# Tuning a nanobody against bacterial thioredoxin

The target is bacterial thioredoxin, a small redox protein: MEVNESNFKEFTGEKDRLVVLDFWAEWCGPCRMLAPVLEEIGTEYPEVAFGKVNVDEEAGLAQMFGIVSIPTLVFMKNGKIIKKSVGYLDADGLRAVLDGLI

The starting binder is a 118-residue nanobody: EVQLQASGGGLVQPGGSLRLSCAASGITVSKYYMSWYRQAPGKQREVVATILKLGTTLYQDSVEGRFTISRDMAKNTVYLQMNSLKPEDTAVYFCNALGSYRGRGQYWGQGTQVTVSS

The predicted pose of the binder on its target:
């Protein structure tokens, strides 16, 4: 789901639901490689909300989360950051992270 | 020429309040992502509050509920109201304006010292 200023608080504010935010940009090759990984994993973890934040359109969100390189995955619950993963992550790596957080 | 003039720092007891001001010239505050950062001794500079272009406010977990960022369009000024101050809020506070990720650059004001001590 595309996450922006208008829907950010609603998307990230659902009680006790794990949220994964993918900070990305069109010019970022590794971000485009991560997109299908997130799509595959999303079907395996229907209890997890997956959102994407385009840093070119949402620079303020990227700044607030301290995003200094992309891709970065931010894992949140109850409106709080519980983990950040910087860089490309394959499906097995992402499964391992999610299994430790749910 | 873009200038961000930060003011309002000082010495305050725990539990006290301060209001920081960031007067902007050369930009319109509603067209920029306006933020307050802080840097404590021996620590990296960190964002504590941001007001987005449509007015949405976001806060670092440690200050949420205690700090409020706001803006006054007529004065072209951004504020940080800091309530229930704690010793760990002691830092130099900086105002920041960000135009876009890949477009116009980023602007910083000079810091204003906030000290929370008995």
């Amino acid at each position: 789901m595309e996450v922006n200023e208008s829907n950010f608080k609603e998307f990230t504010g659902e009680k006790d639901r794990l949220v994964v935010l993918d900070f990305w940009a069109e010019w970022c090759g590794p971000c485009r490689m991560l997109a299908p990984v997130l799509e595959e994993i999303g079907t395996e973890y229907p209890e997890v909300a997956f959102g994407k934040v385009n840093v070119d359109e949402e620079a303020g969100l990227a700044q607030m989360f301290g995003i200094v390189s992309i891709p970065t995955l931010v894992f949140m619950k109850n409106g709080k950051i519980i983990k950040k993963s910087v860089g490309y992550l394959d499906a097995d790596g992402l499964r391992a992270v999610l299994d430790g957080l749910i | 020429e873009v200038q961000l003039q930060a003011s309002g720092g000082g010495l305050v007891q725990p539990g006290g309040s301060l209001r920081l001001s960031c007067a902007a010239s050369g930009i319109t505050v509603s067209k920029y992502y306006m933020s307050w950062y802080r840097q404590a001794p021996g620590k990296q500079r960190e964002v504590v509050a941001t007001i987005l272009k449509l007015g949405t406010t976001l806060y670092q977990d440690s200050v949420e509920g205690r700090f409020t960022i706001s803006r006054d369009m007529a004065k072209n000024t951004v504020y940080l109201q800091m309530n229930s101050l704690k010793p760990e809020d002691t830092a130099v506070y900086f105002c920041n304006a960000l135009g876009s990720y890949r477009g116009r650059g980023q602007y910083w004001g000079q810091g204003t010292q906030v000290t929370v001590s008995s």

Numbering runs sequentially along each chain, with no antibody scheme. All structures and outcomes here are computed predictions, and nothing has been measured.

The site centers on a target helix spanning A59 to M64. Binder Y33 and L98 sit against its start, S35, Y37 and N96 hydrogen bond to target Q63, and binder V47 and L58 meet target M64. To one side, the binder's CDR2 loop hydrogen bonds to target E5 and K9. To the other, CDR3 reaches target W27 and V55.

## 1. L98D

Binder L98, in CDR3, rests against target A59 and Q63. With aspartate there, the variant scores far below the starting design and has no reliable predicted pose. A likely reason is that a short, charged side chain loses leucine's nonpolar contact and is costly to bury.

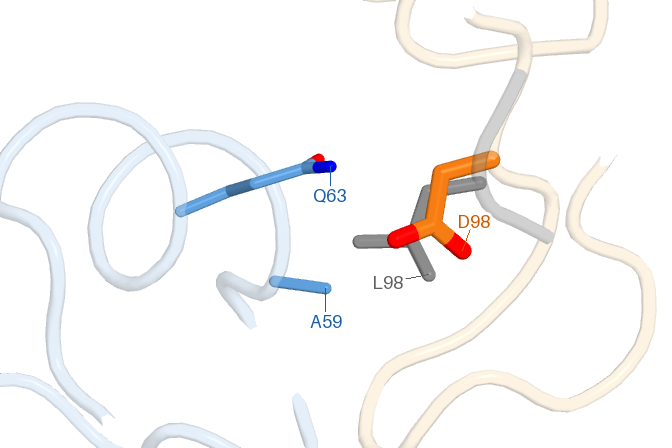
L98D beside target A59 and Q63, with the old side chain in gray, the new one in orange and target residues in blue. Each close-up shows one of several predicted models, with close polar atoms joined by dashes; a bond that most other predictions lack is treated as absent in the text.

## 2. Y33H

In CDR1, binder Y33 lies over target A59 and G60 and hydrogen bonds to the backbone of E57. Histidine is inferior by the score. It keeps only the G60 contact, which suggests that the smaller, more polar ring covers too little of the helix.

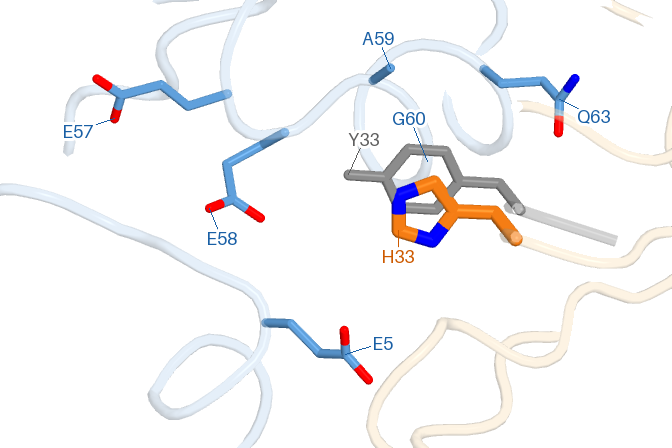
Y33H with target E57, A59, G60 and their neighbors.

## 3. L98N

This change puts a neutral amide in place of the binder leucine that contacts target A59 and Q63. The result scores far below the start, with no dependable model of the complex. Since asparagine fares like aspartate, the trouble is probably the loss of a hydrophobic side chain more than charge itself.

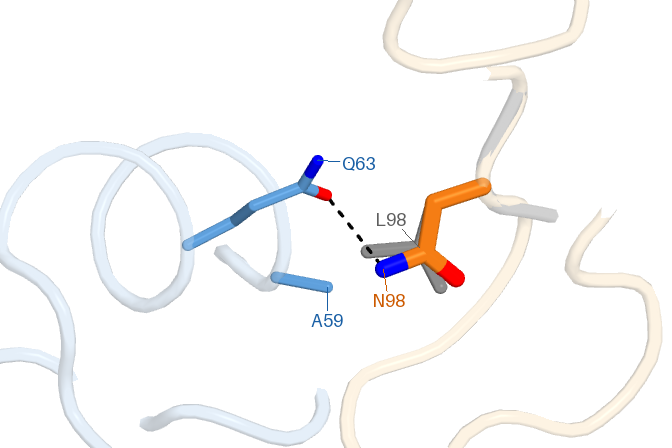
L98N near target A59 and Q63.

## 4. G55T

Binder G55, in CDR2, hydrogen bonds to target E5 through its backbone. The threonine variant scores below the start. That bond survives, so the contacts don't explain the drop. Glycine may allow a loop shape that a branched residue strains.

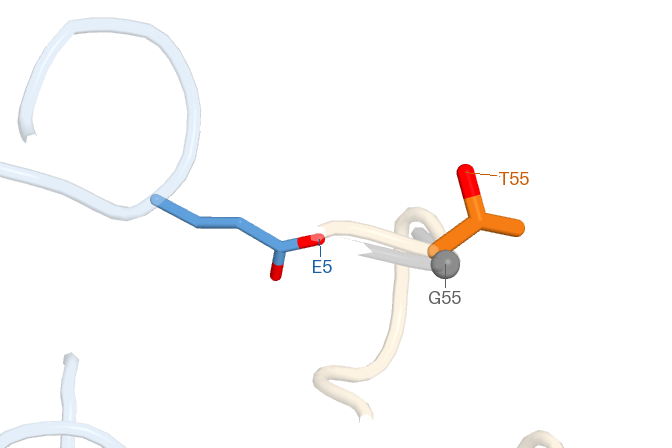
G55T next to target E5.

## 5. L52T + K53Y + T57Y

All these changes fall in the binder's CDR2. L52 nestles against target E5, G60 and L61, K53 grazes E5, and the backbone of T57 bonds to K9. The combination is far inferior by the score, and its placement on the target is uncertain. Losing the leucine's packing is a plausible cause, but either tyrosine could also be responsible.

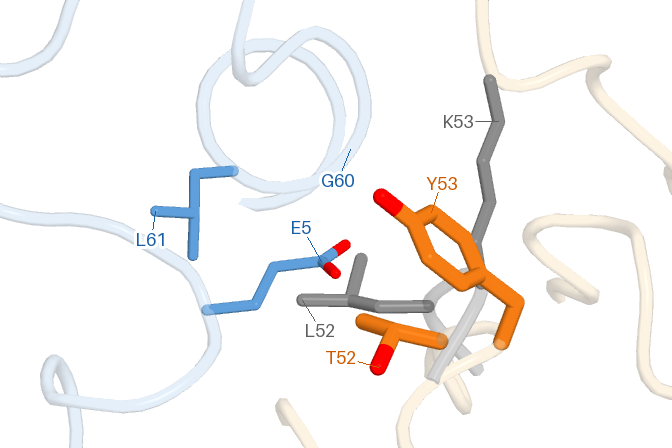
L52T + K53Y with target E5, G60 and L61.

## 6. T56D

Binder T56 hydrogen bonds to target E5 through both backbone and side chain, and lies against E5 and K9. Aspartate scores far below the start and yields no trustworthy pose. It likely replaces a hydroxyl that can donate to E5 with a negative charge that repels it.

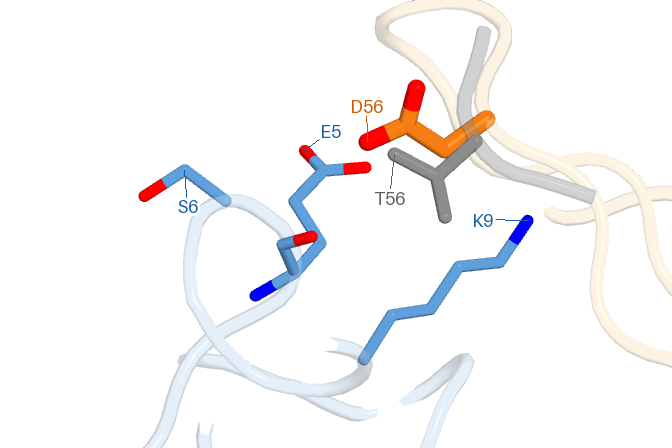
T56D among target E5, S6 and K9.

## 7. L54T

In CDR2, binder L54 leans on target E5 while its backbone bonds to the same residue. By the score, threonine is far inferior, and the complex cannot be modelled with confidence. A short side chain that branches next to the backbone may both cover E5 poorly and distort the loop.

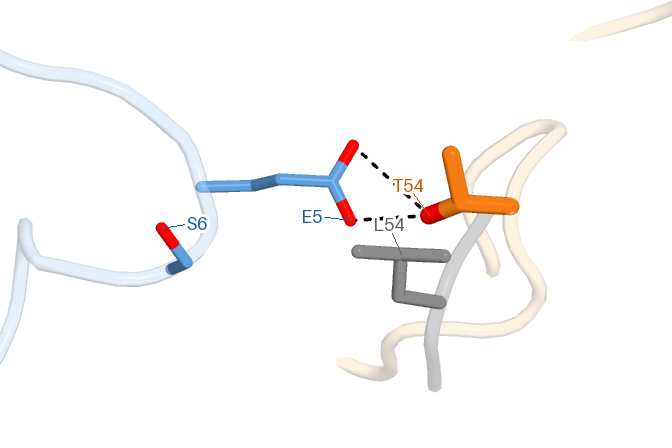
L54T beside target E5 and S6.

## 8. L54R

Here arginine replaces the same binder leucine lying against target E5. This variant scores below the start, though by less than threonine. Arginine keeps the backbone bond and the packing, perhaps thanks to its long stem, and adds a hydrogen bond to target S6. The contacts don't account for the decline, but a positive charge near a glutamate is evidently no guarantee of improvement.

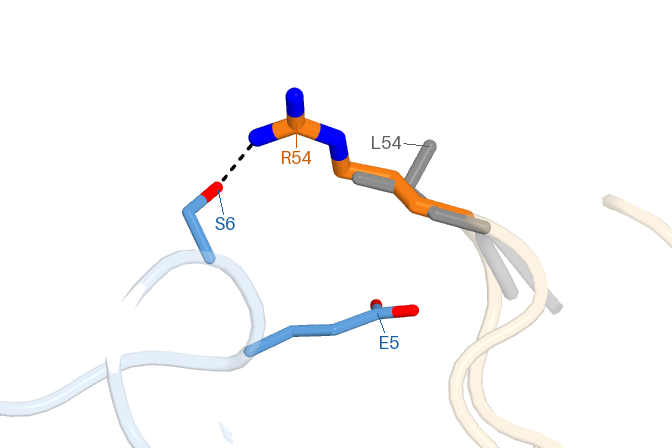
L54R with target E5 and S6.

## 9. L52F + L54N + G55Q

Binder L52 contacts target E5, G60 and L61, while L54 and G55 offer their backbones to E5. Replacing them together scores far below the start and leaves no convincing pose. Other changes at 54 and 55 already cost something alone, and phenylalanine might crowd the helix, but the blame cannot be divided.

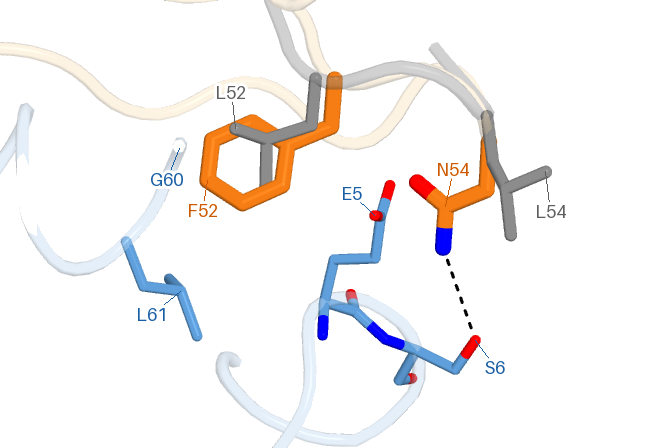
L52F + L54N near target E5, S6, G60 and L61.

## 10. L58F + Y59F + S100I

Binder L58 sits against target F8 and M64. Binder Y59 only brushes M64, and S100 in CDR3 only brushes A59. This set is far inferior by the score, with no reliable docking geometry. L58F is a natural suspect because it enlarges a closely packed residue, though this variant doesn't isolate it.

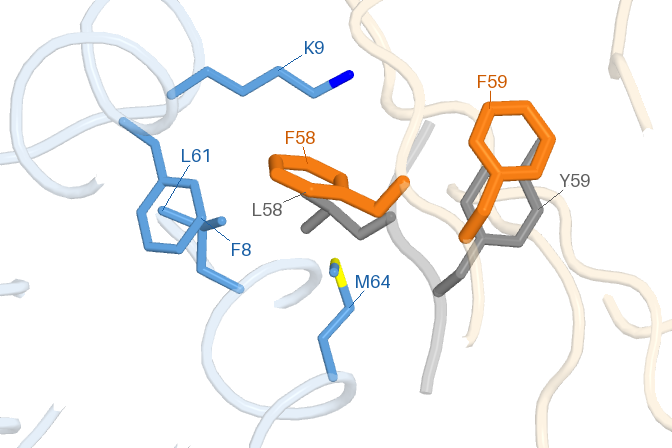
L58F + Y59F with target F8, K9, L61 and M64.

## 11. K53L

Binder K53, in CDR2, makes only glancing contact with target E5. Leucine scores above the start, and this variant becomes the best design so far.

The backbone at 53 now hydrogen bonds to E5. Since the new bond doesn't involve the side chain, leucine probably helps by settling the loop around the glutamate. The gain comes even though binder Y33 loses its bond to target E57 and binder Y101 leaves target W27 and V55.

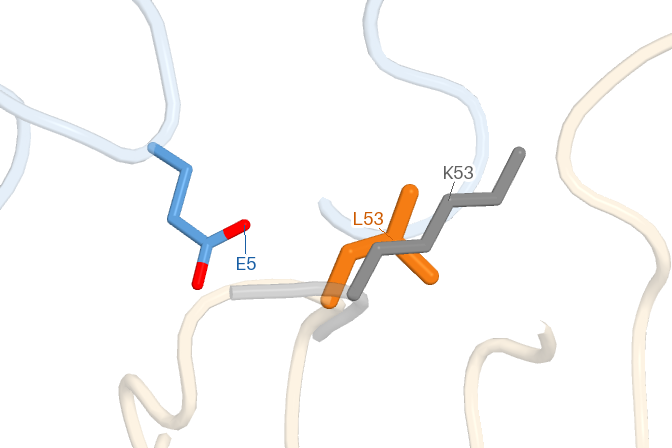
K53L next to target E5.

## 12. T50M

On the K53L background, this change lengthens binder T50, a CDR2 residue that hardly reaches target G60, Q63 and M64. Methionine is superior by the score, so the best design so far now carries T50M + K53L.

M50 presses against those same helix residues, and its flexible, nonpolar chain likely fills space that threonine leaves open. That seems to outweigh the loss of hydrogen bonds to target Q63 from binder S35 and Q106, the latter a bond absent from the starting design.

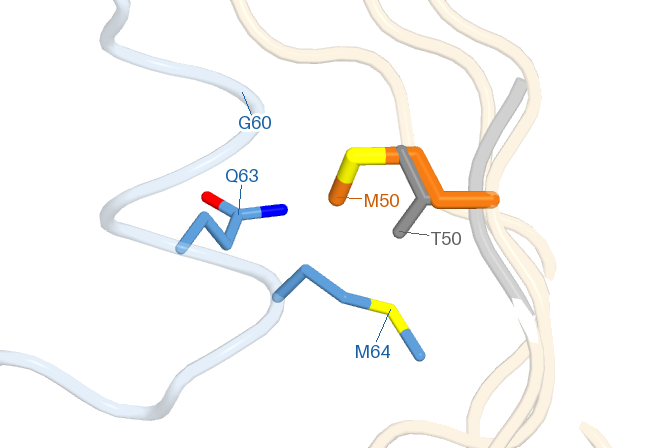
T50M with target G60, Q63 and M64.

## 13. L54I

Isoleucine replaces binder L54, which still rests on target E5 and bonds to it through the backbone. The variant scores below the best design so far.

I54 keeps those contacts and also touches target S6, but its neighbors shift. Binder G55 and T56 lose their original hydrogen bonds to E5, and T56 bonds to the E5 backbone instead. Isoleucine, like threonine, branches close to the main chain, which may disturb this loop.

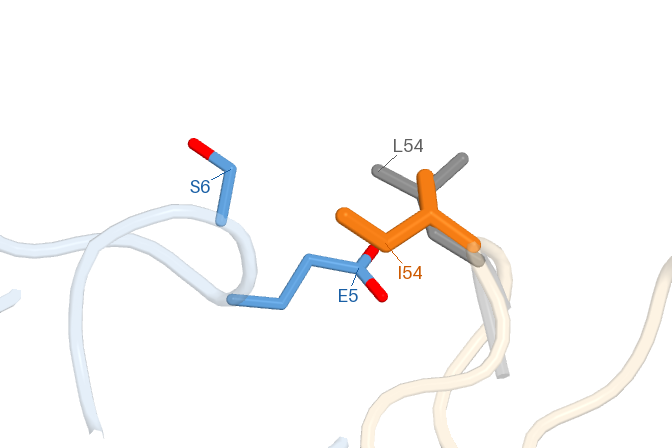
L54I beside target E5 and S6.

## 14. R102V

In the best design so far, binder R102 of CDR3 just skims target D56. Valine scores about level with it and is not kept. V102 makes no lasting contact with the target, so the arginine seems to contribute little in this pose.

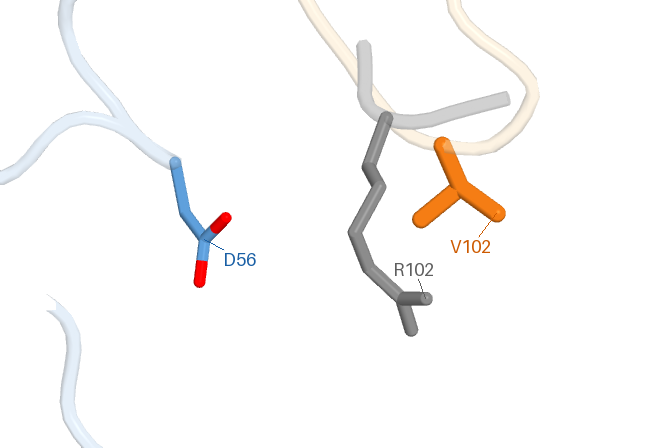
R102V near target D56.

## 15. Y101F

At this stage binder Y101, in CDR3, has no stable contact with the target. Removing its hydroxyl leaves the score essentially unchanged, and the tyrosine stays. F101 only grazes target D56, which fits a ring that is largely out of the interface.

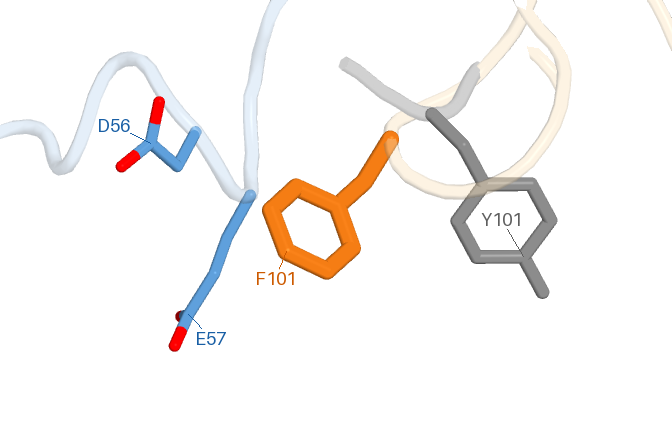
Y101F with target D56 and E57.

## 16. L52I

This change swaps binder L52, tucked against target E5, G60 and L61, for its isomer. The variant falls far below the best design so far and has no credible pose. Size and hydrophobicity hardly differ, so the position probably depends on leucine's shape. That also fits the results of the combinations containing L52T and L52F.

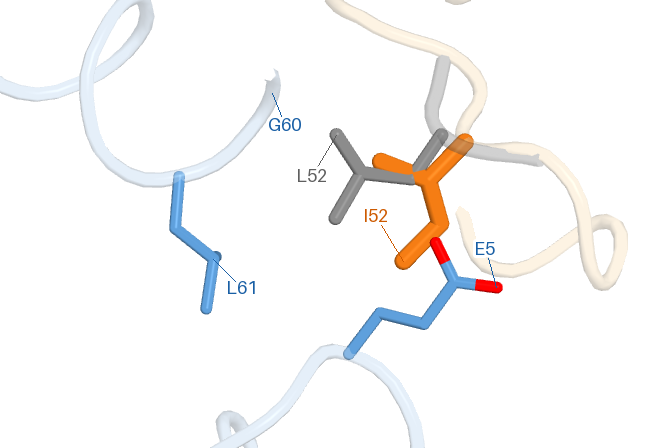
L52I among target E5, G60 and L61.

## 17. Y33F

Binder Y33 now covers target A59 and G60 without its earlier bond to E57. Phenylalanine is inferior by the score to the best design so far. The ring contacts remain, so they don't explain the loss. One possibility, consistent with histidine too, is that tyrosine's hydroxyl still reaches the E57 backbone intermittently.

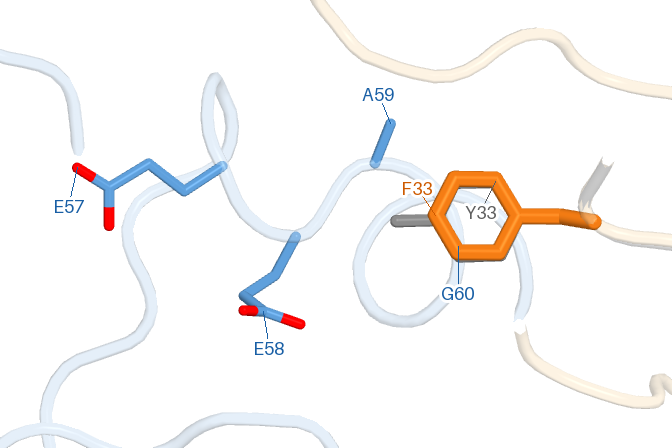
Y33F with target E57, E58, A59 and G60.

## 18. Y59F

Binder Y59, at the end of CDR2, lightly touches target M64. Phenylalanine scores roughly the same as the best design so far and is not carried forward. The light contact persists, so the hydroxyl appears dispensable. This points to L58F or S100I as the likelier problem in variant 10.

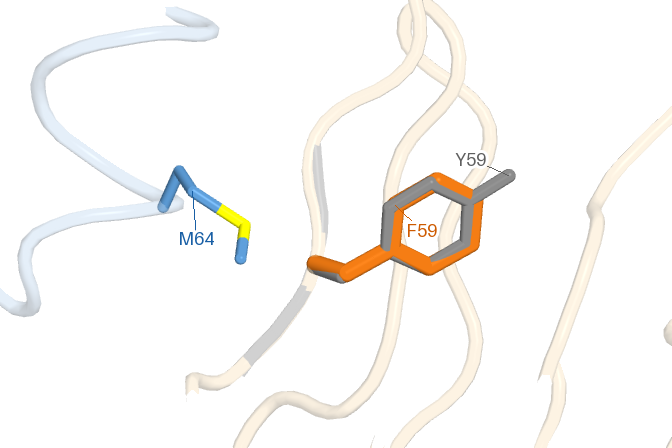
Y59F next to target M64.

## 19. G99R + Y101F + Q106R

These changes all lie in the binder's CDR3. G99 is at the fringe of target A59, Y101 has no consistent partner, and Q106 only brushes target Q63. Together they score above the best design so far and are kept.

F101 now settles among target W27, V55, A62 and I67, a hydrophobic patch well suited to a phenyl ring. R106 hydrogen bonds to Q63, while R99 remains marginal at A59. Binder S35 regains its bond to Q63, and binder R102 returns to W27. Y101F alone makes no real difference, so the arginines may help position the loop, but no single change can be credited.

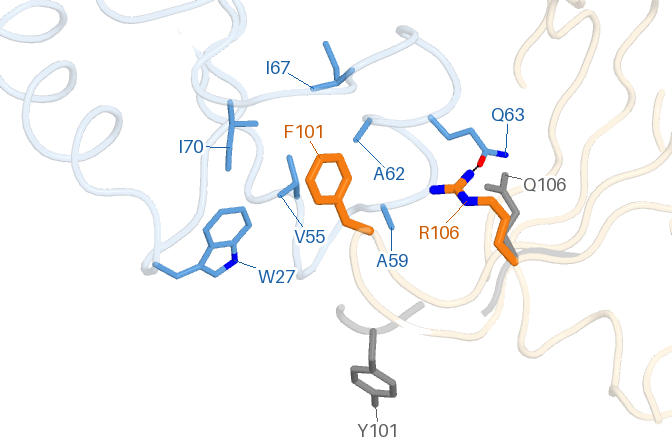
Y101F + Q106R, with the old binder laid onto the new pose, among target W27, V55, A62, Q63 and I67.

## What this target wants from a binder

The overall best design carries T50M + K53L + G99R + Y101F + Q106R. It scores far above the start, and its interface is predicted with confidence.

Its sequence is: EVQLQASGGGLVQPGGSLRLSCAASGITVSKYYMSWYRQAPGKQREVVAMILLLGTTLYQDSVEGRFTISRDMAKNTVYLQMNSLKPEDTAVYFCNALRSFRGRGRYWGQGTQVTVSS

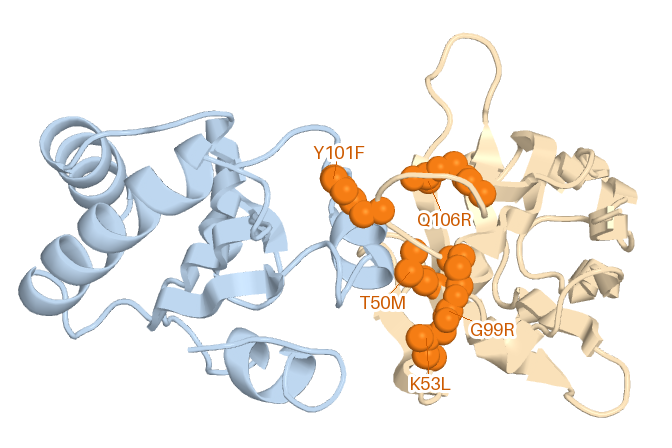
The whole final complex, with the target in pale blue, the binder in pale orange and side chains that differ from the start as orange spheres.

The predictions favor close-fitting nonpolar cover for the target's A59 to M64 helix. On the binder, that means leucine at 52 and 98, methionine at 50 and tyrosine at 33, whose bond to the target E57 backbone is present in the final model. Binder V47 and L58 complete the cover at M64. Target Q63 takes polar partners, here binder S35, Y37, N96 and R106.

Around target E5, the predictions favor a CDR2 loop whose backbone can hydrogen bond to the glutamate, with leucine at 53 and 54, glycine at 55 and threonine at 56. Positive charge is not required there: arginine at 54 scores below leucine, as does lysine at 53. At the target's W27 patch, phenylalanine at binder 101 is favored in the company of R99 and R106.

The changes to avoid for predicted binding are short polar residues at binder 98, negative charge at 56, branching next to the backbone at 52, 54 or 55, and histidine or phenylalanine at 33. Peripheral positions such as 59 and 102 look more forgiving, at least while they stay at the edge of the interface.